Nanobody edits against a BolA family transcriptional regulator

The surface covered by the binder consisted of a helical face and the edge of a neighbouring strand on a BolA family transcriptional regulator from a Legionellales bacterium. The binder was a nanobody (VHH). Nothing was measured: every structure and outcome here came from computational prediction.

Target sequence: MIDPRITALKDKLNSAFKPSFLDIIDDSHLHVGHAGAEDNKLHITIRIKAKALDNLKRIQQHKMIYSSMSKEIESHFHAISITIL

Starting nanobody: EVQLVESGGGLVQPGGSLRLSCAASGFTISKYNMAWFRQAPGKEREFVAESYTRGFIMYGASVVGRFTMSRDDSKNTVYLQMNSLRAEDTAVYYCAADKNGNFNVDYDYWGQGTLVTVSS

The two are predicted to dock like this:
């Protein structure tokens, strides 16, 4: 079973960016012991290729992804790493 | 007057750890996205990590699993815990502040940097 939070994020990324490639890796095992009540929030790596992200600097790509789904990201994920293909 | 002052840099062996601090004055970090960047000699400045106001953190792919960013709003300070350091982590590390929503990726404030050297 894929975590429904990852499935929901995939659906939103697909809708927002129409990527030619999208994969989400659960990295939570690398970041044990988060402070506070968010112990079951995920740490993920998003691997994505999309025309909307082409010709942007790396930080612009990150800001565009964050701003398009910030509520979903902050509700379920403690940290995200983004790889642009 | 706004200042960001980085500290904690130094010489460390590969595999070692360092903790960087960035103390802010003249503004309240709780209302800003706070970020770490680094610049190695002869290279462009590279994004390392950004802590958003609601606690979410974004990491650069090259540091995931090794670096941990945190913020302490009561001390108006952010931190970067750097573990498993490698030679390619050698750079001047800069703290920056962004009041959320500036797509141009220009940060409002920058520190002067602290040097981290990873060498045997």
């Amino acid at each position: 079973m894929i975590d429904p939070r990852i499935t929901a994020l995939k659906d939103k990324l697909n809708s927002a960016f129409k990527p030619s490639f999208l994969d989400i890796i659960d990295d939570s095992h690398l970041h044990v012991g988060h402070a506070g009540a968010e112990d079951n929030k995920l740490h993920i790596t998003i691997r994505i290729k999309a025309k909307a992200l082409d010709n942007l600097k790396r930080i612009q790509q990150h800001k565009m992804i964050y701003s398009s789904m910030s509520k979903e990201i902050e509700s379920h994920f403690h940290a995200i790493s983004i790889t642009i293909l | 007057e706004v200042q960001l002052v980085e500290s904690g840099g130094g010489l460390v062996q590969p595999g070692g750890s360092l903790r960087l601090s960035c103390a802010a004055s003249g503004f309240t970090i709780s209302k800003y996205n706070m970020a770490w960047f680094r610049q190695a000699p002869g290279k462009e400045r590279e994004f390392v990590a950004e802590s958003y106001t609601r606690g979410f953190i974004m990491y650069g792919a090259s540091v995931v699993g090794r670096f941990t960013m945190s913020r302490d709003d009561s001390k108006n300070t952010v931190y970067l815990q750097m573990n498993s350091l490698r030679a390619e982590d050698t750079a001047v590390y800069y703290c920056a502040a962004d009041k959320n929503g500036n797509f141009n990726v220009d940060y409002d404030y920058w520190g002067q940097g602290t040097l981290v050297t990873v060498s045997s």

Residues were numbered sequentially along each chain, not by an antibody scheme. In the starting model, the binder's CDR2 backbone paired with target His78 and Ile80, while its side chains reached target Tyr66 and Glu74. CDR3 lay against the helix around target Ile59, Gln60 and Lys63. A script chose the edits and applied them to the template, meaning the best design so far.

Candidate 1. The edits were Tyr52Leu, Arg54Lys and Met58Phe, all in CDR2. Tyr52 had rested on target Tyr66, Arg54 had formed a salt bridge with target Glu74, and Met58 had touched target His62 and Ile82. The prediction: a much worse binder. No reliable binding pose emerged, so the contacts could not explain the loss or assign it to one edit. The starting design remained the template.

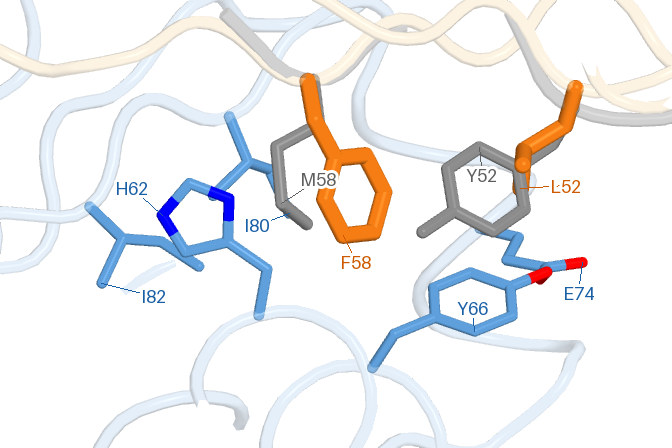
Met58Phe and Tyr52Leu near target His62, Tyr66 and Ile82, with old side chains in gray, new ones in orange and target residues in blue. Throughout, dashed lines are the polar contacts of just the one model drawn; only those that persist from model to model count as bonds in the text.

Candidate 2. Phe103Leu replaced a CDR3 ring that had lain against target Leu56, Gln60 and Met64. The computed effect was roughly neutral for binding. The leucine touched target Lys63 and Met64, suggesting that a smaller hydrophobic side chain served about as well here. The edit was not kept.

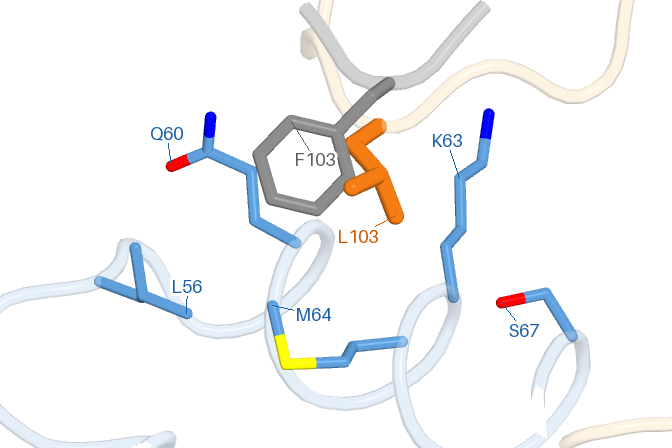
Phe103Leu beside target Leu56, Gln60, Lys63 and Met64.

Candidate 3. Tyr52Met, Phe56Glu and Phe103Trp were made together. Tyr52 had touched target Tyr66, and Phe103 target Leu56, Gln60 and Met64. Phe56 had sat among target Tyr66, Ile73, Glu74, His78, Ala79 and Ile80. The model marked this as probably a neutral change, and the template stood. Met52 still met target Tyr66, and Trp103 lay on target Leu56, Lys63 and Met64. Glu56 hydrogen-bonded to target Tyr66 but approached the like charge of target Glu74, against which binder Arg54 no longer packed. Binder Glu50 gained a hydrogen bond to target His62. Gains and losses may have cancelled.

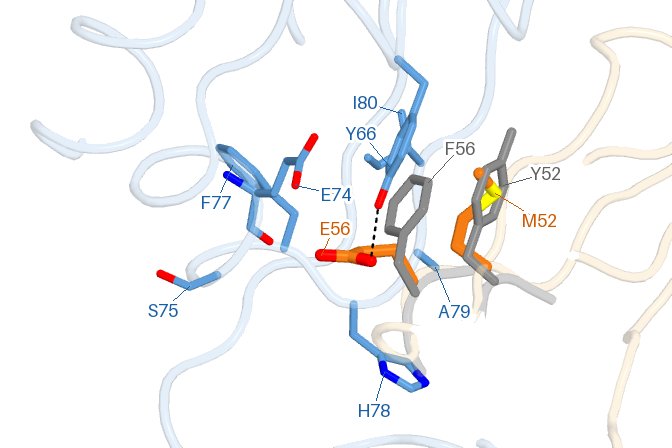
Phe56Glu and Tyr52Met with target Tyr66, Glu74 and Ile80.

Candidate 4. Asn104Gly removed a CDR3 side chain that had only grazed target Gln60. With this edit, recognition of the target was predicted to deteriorate sharply. The model found no dependable pose, and the loss of so slight a contact did not explain why. Glycine may have made this version of the loop too flexible. The edit was dropped.

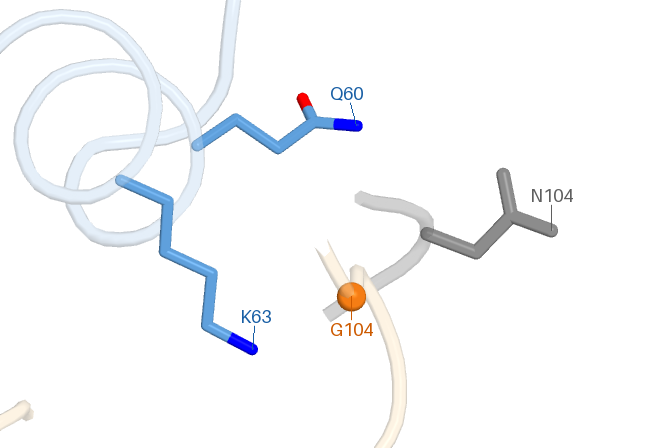
Asn104Gly near target Gln60 and Lys63, with the variant laid onto the earlier design's pose.

Candidate 5. The binder was altered by Arg54Asn, Phe56Trp and Met58Asn. Arg54 had paired with target Glu74, Phe56 had filled the space between target Tyr66 and the strand, and Met58 had touched target His62 and Ile82. The modelled grip on the target was greatly loosened, and the template was unchanged. The candidate could not be placed with confidence. Lost charge, added bulk and lost hydrophobic contact were all possible causes.

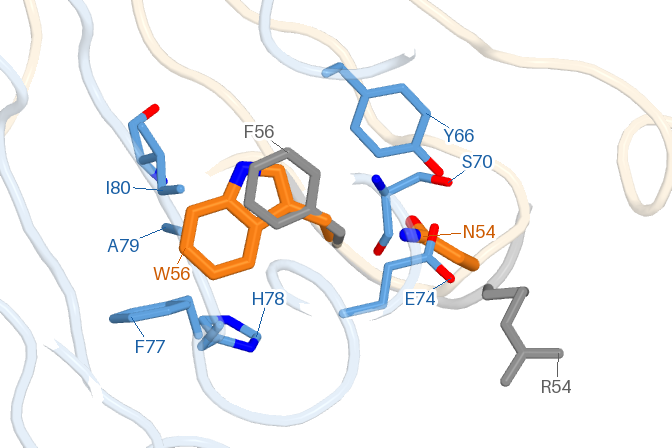
Phe56Trp and Arg54Asn near target Tyr66, Glu74 and Ile80, with the variant laid onto the earlier design's pose.

Candidate 6. One edit was made, Phe56Leu, at the ring surrounded by target Tyr66, Ile73, Glu74, His78, Ala79 and Ile80. The predicted outcome for binding was a large improvement. Leucine kept most of these neighbours, exchanging target Ile73 for Phe77. Binder Glu50 gained a salt bridge with target Lys63, and binder Arg54 gained a hydrogen bond to target Tyr66 and contact with target Lys71. The smaller, branched side chain probably fitted better between helix and strand, letting nearby residues settle. This candidate became the template.

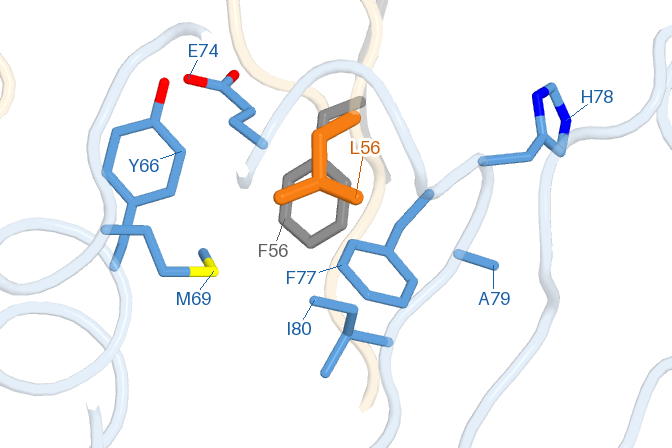
Phe56Leu among target Tyr66, Glu74, Phe77 and Ile80.

Candidate 7. Asp98Leu, Phe103Leu and Asn104Gly all fell in CDR3. In the template, Asp98 had formed a salt bridge with target Lys63, Phe103 had touched target Met64, and Asn104 had made no lasting contact. The prediction: a better binder. Leu103 now lay on target Tyr66 and Ser67, while Leu98 and Gly104 only brushed target Lys63. Made singly on the starting design, Phe103Leu had been neutral and Asn104Gly very damaging, so the gain probably depended on context, perhaps through a rearranged loop. Asp98Leu had not been isolated and could not be given the credit. All three edits entered the template.

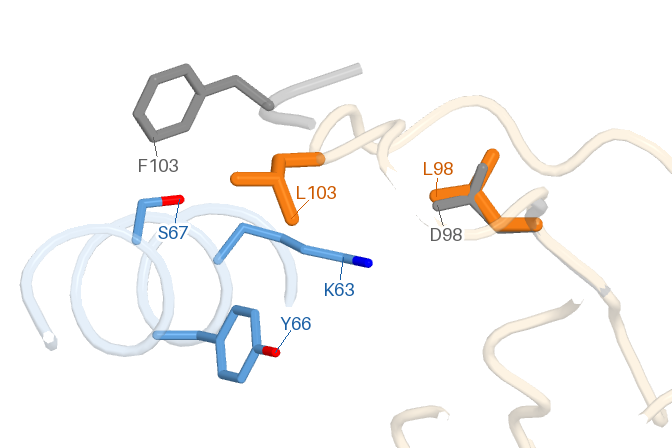
Phe103Leu and Asp98Leu near target Lys63, Tyr66 and Ser67, with the old binder laid onto the new pose.

Candidate 8. The edits were Tyr52Arg, Leu103Val and Val105Thr. Tyr52 had leaned on target Tyr66, Leu103 on target Tyr66 and Ser67, and Val105 on target Ile59 and Gln60. The computed effect was strongly unfavorable for binding. Arg52 hydrogen-bonded to target Tyr66 but brought positive charge close to target Lys63. Val103 made no stable contact, Thr105 kept the valine's partners, and binder Ala61 lost its backbone hydrogen bond with target Ile82. Charge repulsion was a plausible contributor, though it was not tested separately. None of the edits was kept.

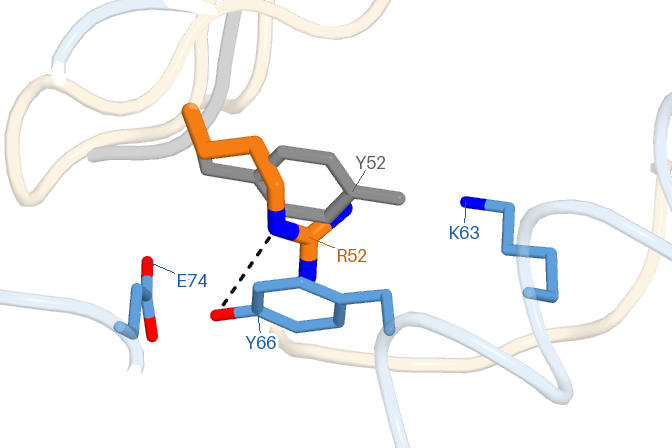
Tyr52Arg with target Lys63, Tyr66 and Glu74.

Candidate 9. Tyr52Val, Arg54Leu and Gly104Arg were combined. Tyr52 had covered target Tyr66, Arg54 had touched target Lys71 and paired with target Glu74, and Gly104 had skimmed target Lys63. The model marked this as probably a far worse binder. Each new residue kept the same neighbours, but the salt bridge was gone, and binder Met58 lost contact with target Tyr66. Losing the charge pair and thinning the cover over that tyrosine may both have mattered. The template stood.

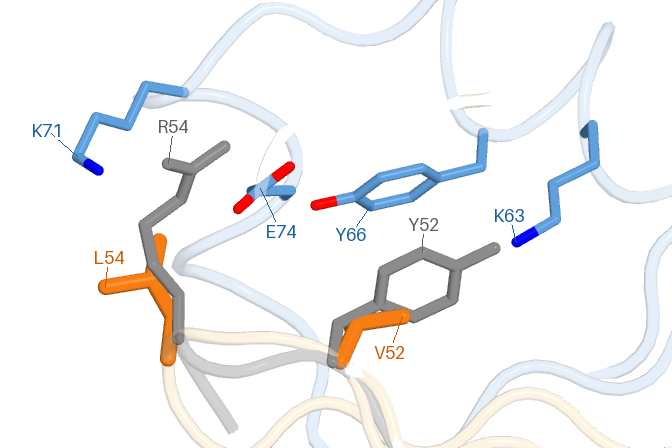
Arg54Leu and Tyr52Val beside target Tyr66, Lys71 and Glu74.

Candidate 10. The edits were Glu50Arg, Ile57Leu and Tyr107Trp. Glu50 had held target Lys63 by a salt bridge and Tyr107 by a hydrogen bond, while the Ile57 backbone had paired with target His78 and Ile80. With these edits, recognition was expected to deteriorate severely. The pose shifted: Arg50 bonded to the backbone of target Ser75, Trp107 met target His76, and Leu57 had no consistent partner. Replacing both partners of target Lys63, one with a like charge, may have displaced the binder. The candidate was set aside.

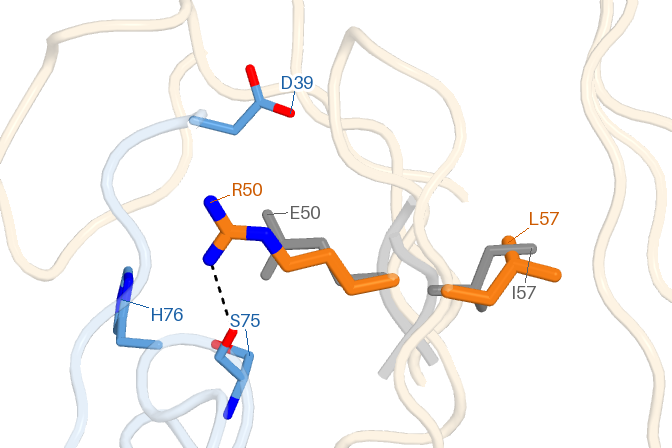
Ile57Leu and Glu50Arg with target Asp39, Ser75 and His76, the old binder laid onto the new pose.

Candidate 11. The binder was altered by Val105Thr, where valine had rested against target Ile59 and Gln60. Its predicted grip stayed about as it was, and the edit was not kept. Threonine, similar in shape, held the same contacts, so a hydroxyl seemed tolerable. This also pointed to the other edits as likelier causes of the loss in candidate 8.

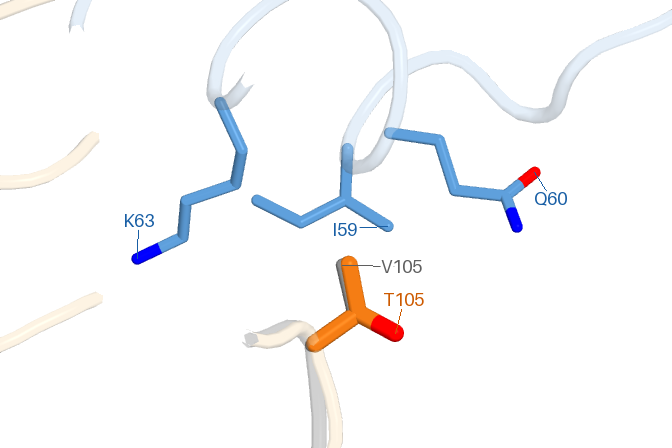
Val105Thr next to target Ile59, Gln60 and Lys63.

Candidate 12. One edit was made, Leu103Met, at a residue that had touched target Tyr66 and Ser67. The computed outcome for binding was essentially no change. Methionine retained the contact with target Tyr66, and its extra reach apparently added nothing. The template kept leucine.

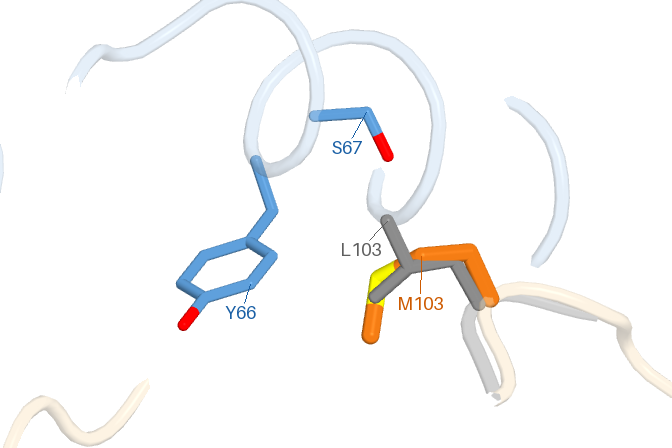
Leu103Met beside target Tyr66 and Ser67.

Candidate 13. Arg54His, Leu56Asn and Gly104Met were made together. Arg54 had engaged target Lys71 and Glu74, Leu56 had nestled among target Tyr66, Glu74 and Phe77 through Ile80, and Gly104 had grazed target Lys63. The prediction: a much worse binder. There was no trustworthy pose to inspect. Losing the arginine's charge and putting an amide in a largely hydrophobic hollow were reasonable suspects, but the edits could not be separated. The template was retained.

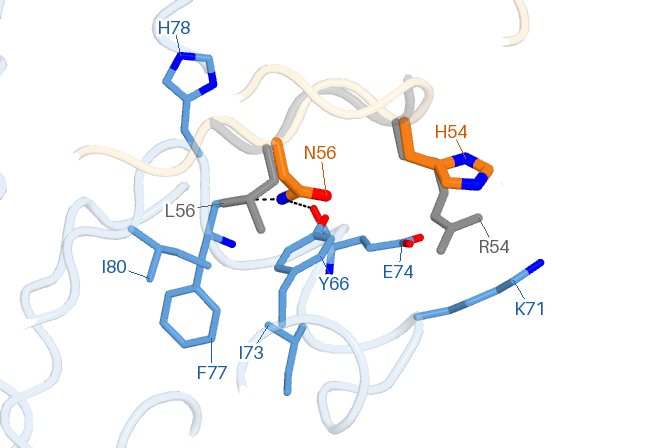
Leu56Asn and Arg54His with target Tyr66, Lys71, Glu74 and Phe77.

Candidate 14. Glu50Tyr replaced the CDR2 carboxylate that had paired with target Lys63. The modelled effect was strongly unfavorable for binding. Tyrosine lay against target Ile59 and Lys63 but could not form the salt bridge. Binder Gly104 gained a backbone hydrogen bond to that lysine, while binder Phe37, Leu56 and Tyr59 lost contact with target Ile59, Ala79 and Ser81, respectively. The position probably needed the negative charge, lacked room for a ring, or both. The edit was dropped.

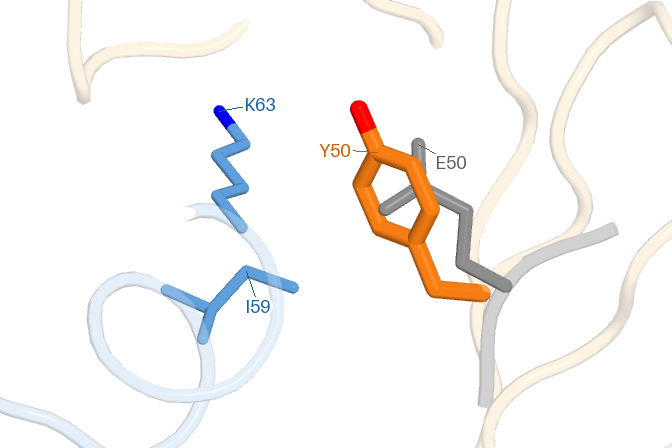
Glu50Tyr near target Ile59 and Lys63.

Candidate 15. Leu103Asn put a polar side chain where leucine had met target Tyr66 and Ser67. The model marked it as probably a neutral change. Asparagine made only glancing contact with target Lys63 and Ser67, which suggested that hydrophobic packing from this position contributed little. The template stayed as it was.

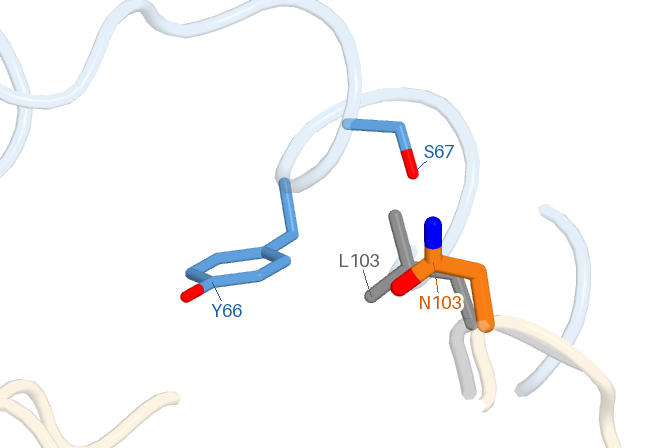
Leu103Asn with target Tyr66 and Ser67.

Candidate 16. Tyr59Arg changed a CDR2 residue that had lain on target Ala79 and Ser81 and paired through its backbone with target Ile80 and Ile82. With this edit, recognition was predicted to continue largely unaltered. Arginine kept the backbone pairing and hydrogen-bonded to target Ser81. Binder Glu44 and Glu46 gained salt bridges with target Lys57 and Arg58, without evident net benefit. The backbone probably mattered more here than the side chain. The edit was not kept.

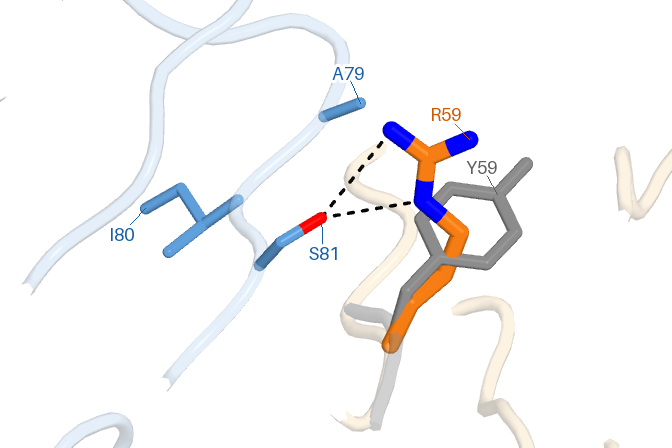
Tyr59Arg along target Ala79, Ile80 and Ser81.

The best design overall was candidate 7, which carried Phe56Leu, Asp98Leu, Phe103Leu and Asn104Gly. It was predicted to bind far better than the starting nanobody, and its interface was modelled with confidence.

Final nanobody: EVQLVESGGGLVQPGGSLRLSCAASGFTISKYNMAWFRQAPGKEREFVAESYTRGLIMYGASVVGRFTMSRDDSKNTVYLQMNSLRAEDTAVYYCAALKNGNLGVDYDYWGQGTLVTVSS

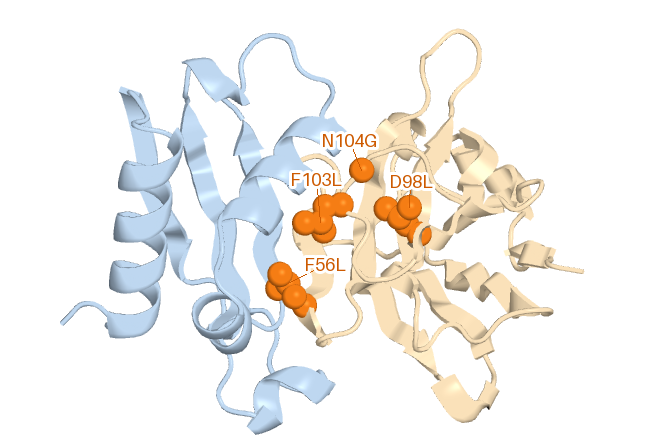
The whole final complex, with the target in pale blue, the binder in pale orange and side chains that differ from the start as orange spheres.

The predictions favored a binder that paired with the target's strand edge while covering the adjacent helix. The backbones of binder Ile57, Tyr59 and Ala61 bonded along target His78, Ile80 and Ile82. Binder Tyr52 and Met58 covered target Tyr66, and binder Phe37, Phe47 and Val105 gathered around target Ile59.

The clearest side-chain preferences were at binder position 56, where compact, hydrophobic leucine did much better than phenylalanine, and position 50, where glutamate facing target Lys63 did much better than tyrosine. Arginine at binder position 54, opposite target Glu74, also seemed worth keeping: every candidate that replaced it fared far worse, although each carried other edits. Binder position 103 accepted varied side chains, position 105 took valine or threonine, and position 59 took tyrosine or arginine.

The predictions argued against aromatic bulk at binder positions 50 and 56 and, less directly, against positive charge near target Lys63 or disruption of the strand pairing. Glycine at binder position 104 was disfavored alone and was accepted only alongside the other edits of the final design.